Substitutions in a minibinder against diadenosine tetraphosphate hydrolase

The target is diadenosine tetraphosphate hydrolase, an enzyme that cleaves the dinucleotide Ap4A. The site is made largely of loops and neighbouring helical segments, and it presents hydrophobic side chains, charged groups and exposed backbone to a 71-residue minibinder. All structures here are generated by a model, and the effects on binding are predicted from them, not measured.

Target sequence: MPEKILFPNEKIIITEFFDVHQDWMMPISGFFIIKPLRKIRSVTELNDDEAIDFINLIRKVRLGMKDILGIETVYLFQSEDSRHGFHLWMFPRHQWMEQFGRKIESVKPIMNYAKKNMANEETFQQVREAVAKTRDYLENFQL

Starting binder: MKFKLPYSDDEEERIEALLDLADQFEEAAKSSNPSESFYLKRLASYLREVAASGDSDAIEDIHYYMLDLID

Here is the predicted structure of the unmutated complex.
């Protein structure tokens, strides 16, 4: 059964080892998740081929966020104590988020604001647009 | 608002817990602002879809994901 989504966080790209998709829980466009296809909990479990694919994929996705979505700042975050398993957050810093301060301390207030104010059809369409643009960029991206 | 989701290794208990959580989300939506109500209703709908899917892996995955979400 493929994963069902709360928001249209359709898959952006699947490599031999990783899946890239929009976060389906927060109404924040350009919030991308990189998740290994194999169940692991830590970067220490990546073999050499997976590690190389991982860093190259992060670079490509980050370029798409900058060049296509205009996202100038991104937080990379991974929690090993997640019950759901390994996944890397590529958390976008949109201009509207500046009112909540900077760095990791701003992330929870930002997410609370988004849930309280931005869970609507307009944001739903923004998420779909960001996903579609990033998918198109990555499909045409040559390494 | 606090939500409750018991941990279980048994699939039938996971399904029942997910359906109960969906009911909790819908109830909370009744007293929430429009954005939060939209969010909670979509969560509830998604939980019911997965619980009815017959997909053991998806049921297990969403149960763990919900434990993290409501924590």

In the starting complex, the binder's second helix runs from the target's Lys115–Phe124 segment, past Trp24 and Met25, toward the target's N-terminus. The third helix also meets target Trp24 and Met25 and lies against the loop carrying target Arg83 and His84. Each step makes a substitution in the incumbent, the best design so far, and is judged against it.

Step 1 is E36I, in the second helix, where binder Glu36 only grazes target Lys115 and Lys116. By the model, the variant is far less likely to bind, and it is dropped. No reliable pose emerges, so there are no new contacts to examine. Glutamate may offer a favourable charge near the lysines even without close contact, and a β-branched isoleucine may also suit the helix less well.

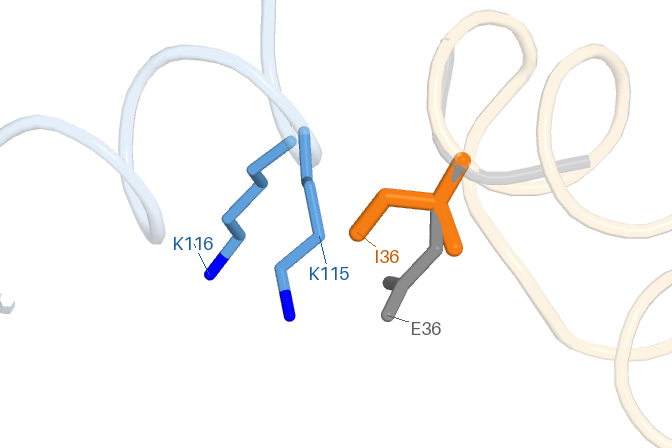
E36I overlaid on the incumbent's pose near target Lys115 and Lys116, with the old side chain in gray, the new one in orange and target residues in blue. Here and below, any dashes link polar atoms that lie close in one sampled model; the description keeps to bonds found in a majority of the models.

Step 2, Y39W, replaces a second-helix tyrosine that rests against target Leu6 and Lys115 and hydrogen-bonds to the backbone of target Met25. The substitution is predicted to stabilize the complex, and the variant becomes the incumbent. Tryptophan keeps the hydrogen bond and the Lys115 contact, and touches target Ala119 in place of Leu6. The pose shifts as well: binder Arg42 gains a hydrogen bond to the backbone of target Trp24, binder Glu49 meets target Ile5, and binder Tyr46 leaves target Lys4. The larger ring probably fills the space better while still supplying a hydrogen-bond donor.

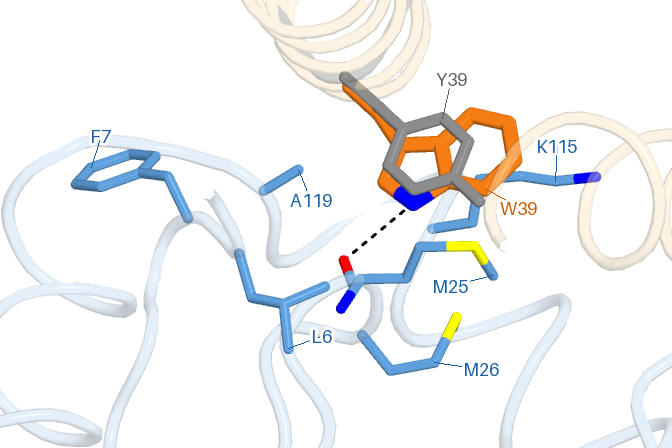
Y39W with target Leu6, Met25, Met26, Lys115 and Ala119.

Step 3 makes Y46T farther along the same helix, where the tyrosine lies against target Ile5, Leu6 and Trp24. Affinity is expected to fall sharply, so the incumbent stands. The model cannot place this variant with confidence. Threonine is probably too short to span the gap to these residues, and it is a relatively poor helix former.

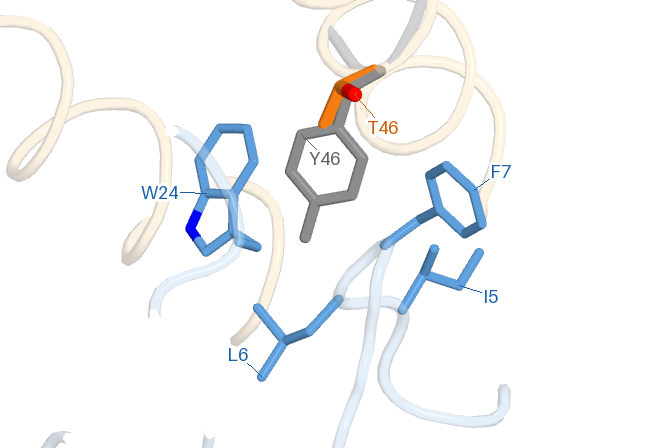
Y46T overlaid on the incumbent's pose, with target Ile5, Leu6, Phe7 and Trp24.

In step 4, L43F alters a second-helix leucine in contact with target Trp24 and Met25. The change is predicted to destabilize the complex severely and is not kept. Phenylalanine touches the same residues, while elsewhere binder Phe38 loses target Glu121, binder Glu49 loses target Ile5, and binder Glu36 gains target Lys116. These changes hardly explain so large an effect, though the bulkier ring may disturb how the helix sits.

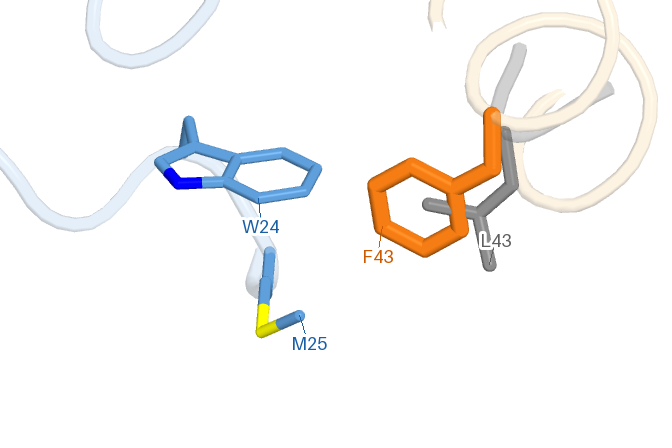
L43F beside target Trp24 and Met25.

Step 5 is Y64N, in the third helix, where the tyrosine leans on target Arg83 and His84. Predicted affinity is essentially unchanged, and the incumbent stays. Asparagine contacts both residues too, which suggests that the aromatic ring adds little here.

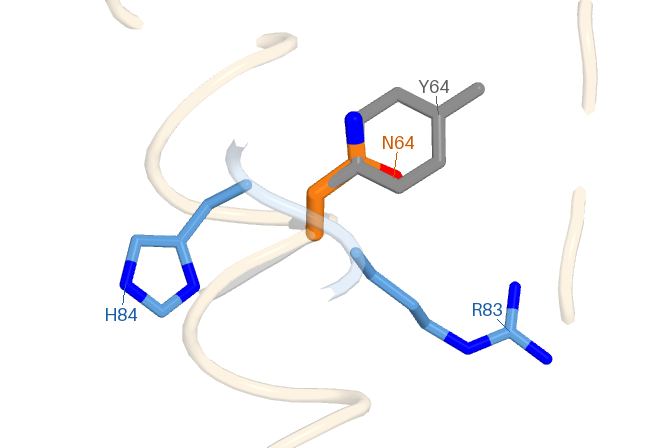
Y64N beside target Arg83 and His84.

Step 6, F38I, changes a second-helix phenylalanine that lies across target Ala119, Asn120, Glu121 and Phe124. The model finds the variant less likely to bind, and Phe38 remains. Isoleucine reaches only Ala119 and Phe124. Binder Trp39 trades target Ala119 for packing against Met25, binder Arg42 loses its hydrogen bond to target Trp24, and binder Glu49 parts from target Ile5. A smaller, branched side chain apparently covers this patch less well than a flat ring.

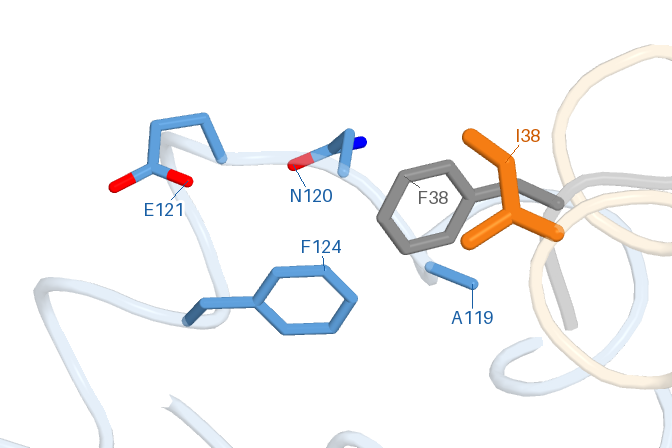
F38I with target Ala119, Asn120, Glu121 and Phe124.

Step 7 introduces S35H near the start of the second helix. The serine hydrogen-bonds to the backbone of target Lys115, Asn117, Met118 and Ala119 and nestles against Lys116 and Asn117. A large reduction in affinity is expected, and the variant is discarded. It yields no dependable pose. The likely reason is that a small hydroxyl fits closely among these backbone groups, where an imidazole ring has no room.

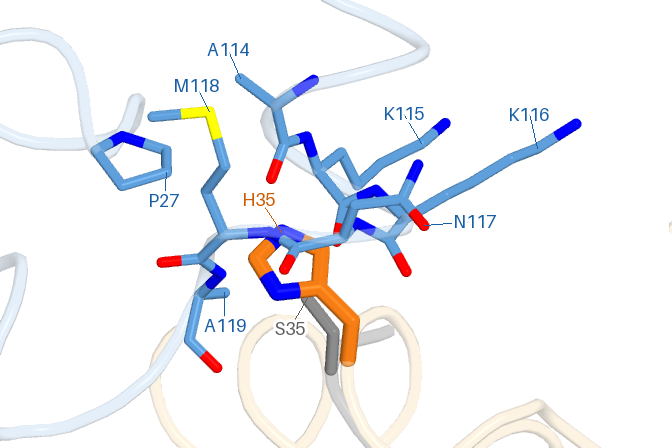
S35H overlaid on the incumbent's pose, with target Pro27 and Ala114 through Ala119.

Step 8 is Y46R, at the binder tyrosine that touches target Ile5, Leu6 and Trp24. This substitution is expected to enhance affinity and is carried forward with Y39W. Arginine keeps the Trp24 contact, lies against target Phe7 and forms a salt bridge with target Glu10. Elsewhere, binder Val50 meets target Phe7, binder Ser53 meets target Leu6, and binder Asp61 pairs with target Lys35, while binder Glu49 leaves target Ile5. Taken with the threonine result, this suggests that the position needs reach more than aromaticity. Arginine has a long stem for packing and adds a complementary charge at its tip.

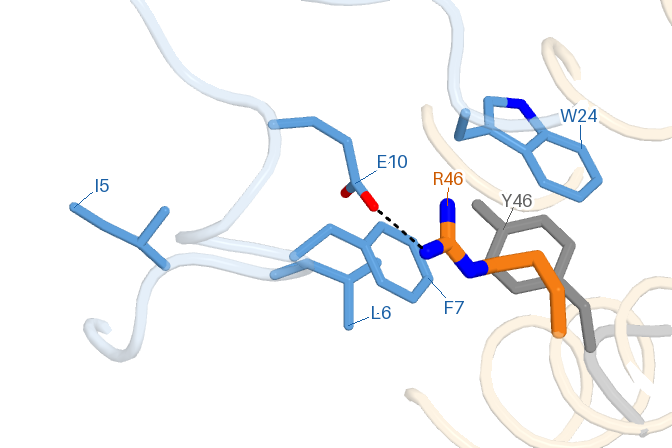
Y46R with target Ile5, Leu6, Phe7, Glu10 and Trp24.

Step 9, S35V, replaces the binder serine that still bonds to the target backbone at Lys115 and from Asn117 to Ala119. The complex is predicted to be strongly destabilized, so serine stays. The model finds no convincing placement for the variant. Valine is much smaller than histidine, so size alone seems an incomplete explanation. Both substitutions remove the hydroxyl, whose hydrogen bonds probably anchor this end of the helix.

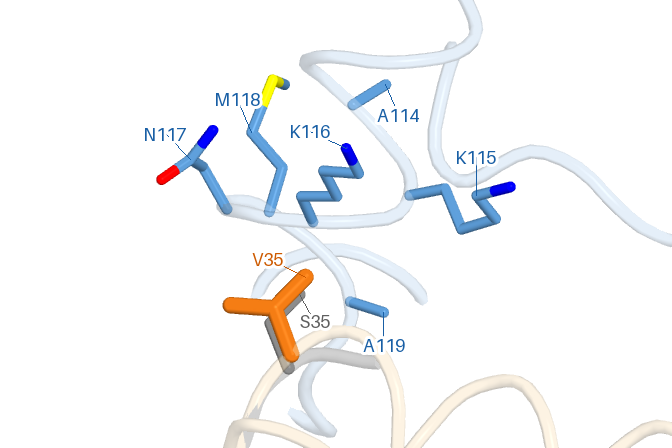
S35V overlaid on the incumbent's pose, with target Ala114 through Ala119.

In step 10, Y65K changes a third-helix tyrosine that now touches only target His84. By the model, binding is about as likely as before, and the substitution is not adopted. Lysine keeps His84 and also contacts target Trp24 and Met25. Its aliphatic stem may stand in for the ring, with no net benefit from the added contacts.

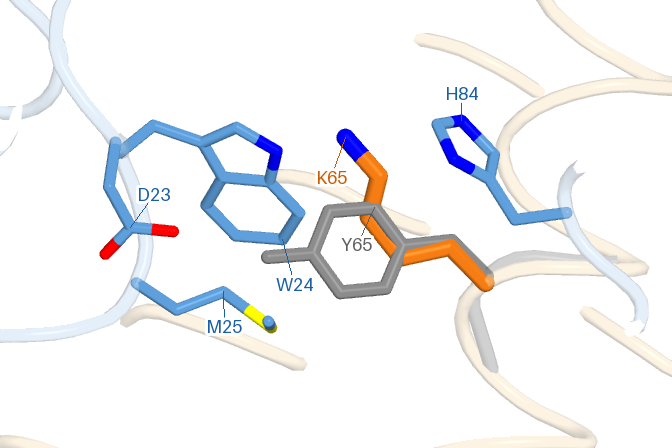
Y65K with target Asp23, Trp24, Met25 and His84.

Step 11 makes Y64E, at the binder tyrosine lying against target Arg83 and His84. The predicted stability of the complex hardly moves, and the incumbent holds. Glutamate preserves those contacts and adds a salt bridge to target Lys39, while binder Glu49 gains target Leu6 and binder Tyr65 gains target Trp24. The new ion pair may only repay the cost of drawing its charges out of water.

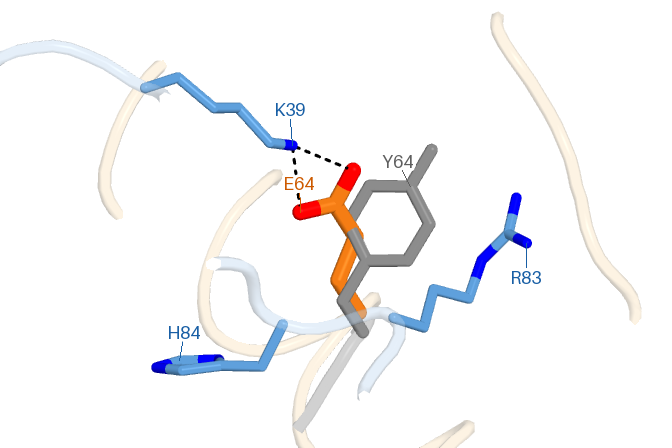
Y64E with target Lys39, Arg83 and His84.

Step 12 is R42N, in the second helix. The arginine forms a salt bridge with target Glu10, hydrogen-bonds to the backbone of target Trp24 and rests on target Phe124. The substitution is expected to reduce affinity and is set aside. Asparagine gives up all of these and touches target Leu6, as binder Phe38 now does too. Binder Trp39 loses target Ala119, and binder Arg46 and Val50 lose target Phe7. A short, neutral side chain presumably cannot tie these separate parts of the target together.

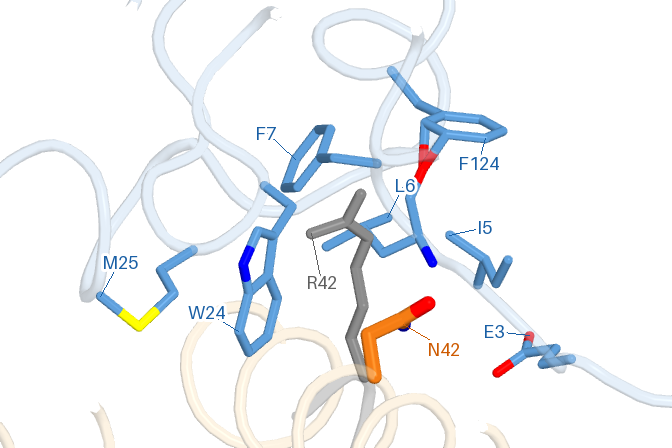
R42N with target Leu6, Phe7, Trp24, Met25 and Phe124.

Step 13 repeats F38I, now in the incumbent carrying Arg46, where the phenylalanine still covers target Ala119, Asn120, Glu121 and Phe124. The prediction is a less stable complex, and the incumbent is retained. Isoleucine again misses Asn120 and Glu121, and binder Trp39 again loses target Ala119. Binder Ser53 leaves target Leu6, while binder Glu36 gains a main-chain hydrogen bond with target Lys115. The recurring losses suggest that the ring both covers its own patch and helps to position Trp39.

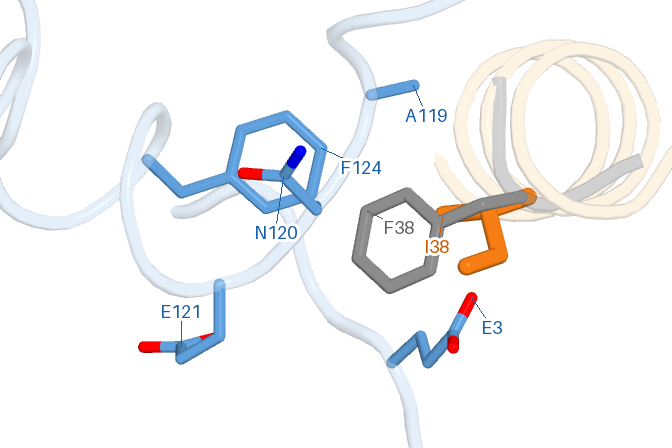
F38I with target Glu3, Ala119, Asn120, Glu121 and Phe124.

Step 14 applies Y64N to the same incumbent, whose tyrosine remains against target Arg83 and His84. No appreciable change in affinity is expected, and tyrosine is kept. Asparagine holds the same contacts, and binder Arg42 comes near the like-charged target Arg128 without evident cost. Position 64 appears tolerant in both backgrounds.

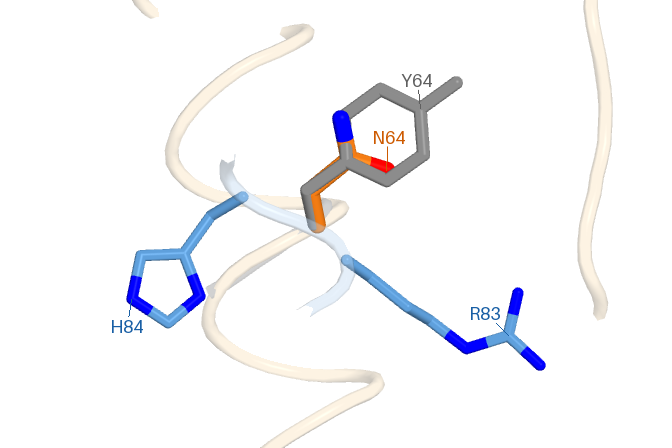
Y64N with target Arg83 and His84.

Step 15, F38R, puts a charged residue in place of the binder ring that spans target Ala119 to Glu121 and Phe124. The variant is much less likely to bind, by the model, and is dropped. Arginine touches only Ala119 and makes no salt bridge with Glu121. Binder Trp39 loses target Ala119, binder Arg42 loses target Phe124, and binder Val50 loses target Phe7. As with isoleucine, the missing flat surface is a likely cause, and a positive charge about one turn from Arg42 may add to the penalty.

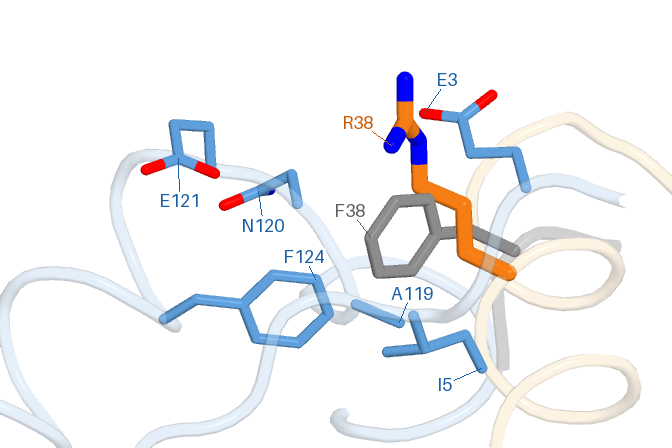
F38R with target Ala119, Asn120, Glu121 and Phe124.

Step 16 is Y7V, in a binder loop where the tyrosine has no consistent contact with the target. Predicted affinity stays about level, and the incumbent is unchanged. Valine makes no lasting contact either, which probably explains the indifference.

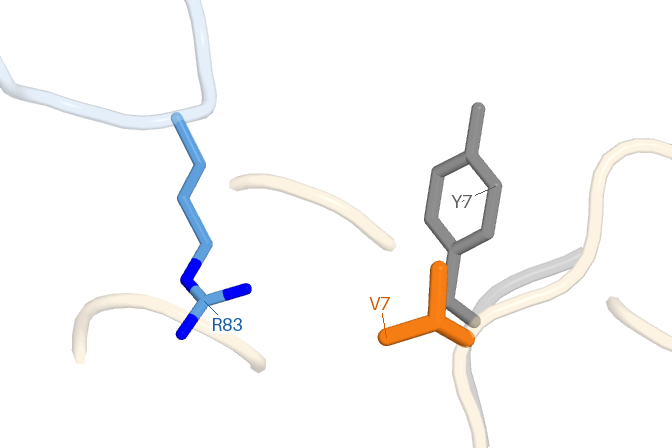
Y7V with target Arg83.

The best design overall carries Y39W+Y46R. By the model, it is far more likely to bind than the starting design, and its interface is predicted with confidence.

Final binder: MKFKLPYSDDEEERIEALLDLADQFEEAAKSSNPSESFWLKRLASRLREVAASGDSDAIEDIHYYMLDLID

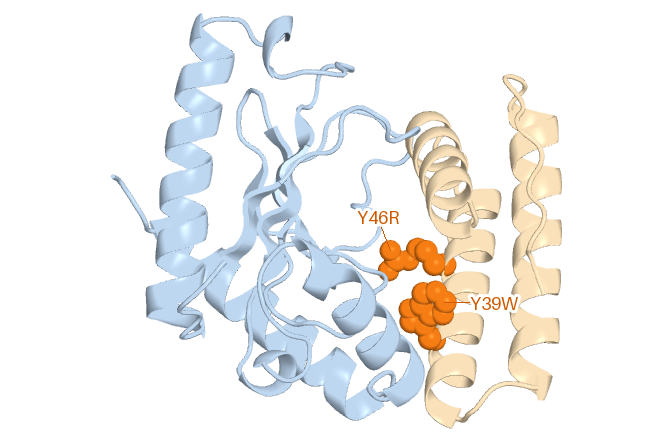
The final complex, with the target in pale blue, the binder in pale orange and the Y39W+Y46R side chains as orange spheres.

The predictions favor a binder whose second helix carries the interface. They call for serine at position 35 to bond with the target backbone, phenylalanine at 38 to cover the patch from target Ala119 to Phe124, and tryptophan at 39 to combine broad packing with a hydrogen bond to target Met25. Positions 42 and 46 do best with arginine, which is long enough to lie against the target's aromatic residues while pairing with its Glu10. Glutamate is preferred to isoleucine at 36, beside the target's lysines, and leucine to phenylalanine at 43, against target Trp24 and Met25.

On the third helix and just beyond it, binder Asp68 and Asp71 pair with target Arg83, and binder Glu60 and Asp61 with target Lys39 and Lys35, though no step tests their importance. Binder positions 64, 65 and 7 accept the substitutions tried, and added contacts at 64 and 65 bring no predicted gain. The changes to avoid, by the model, are removing the hydroxyl at 35, making 36 branched and hydrophobic, giving up the ring at 38, shortening 42 or 46, and adding bulk at 43.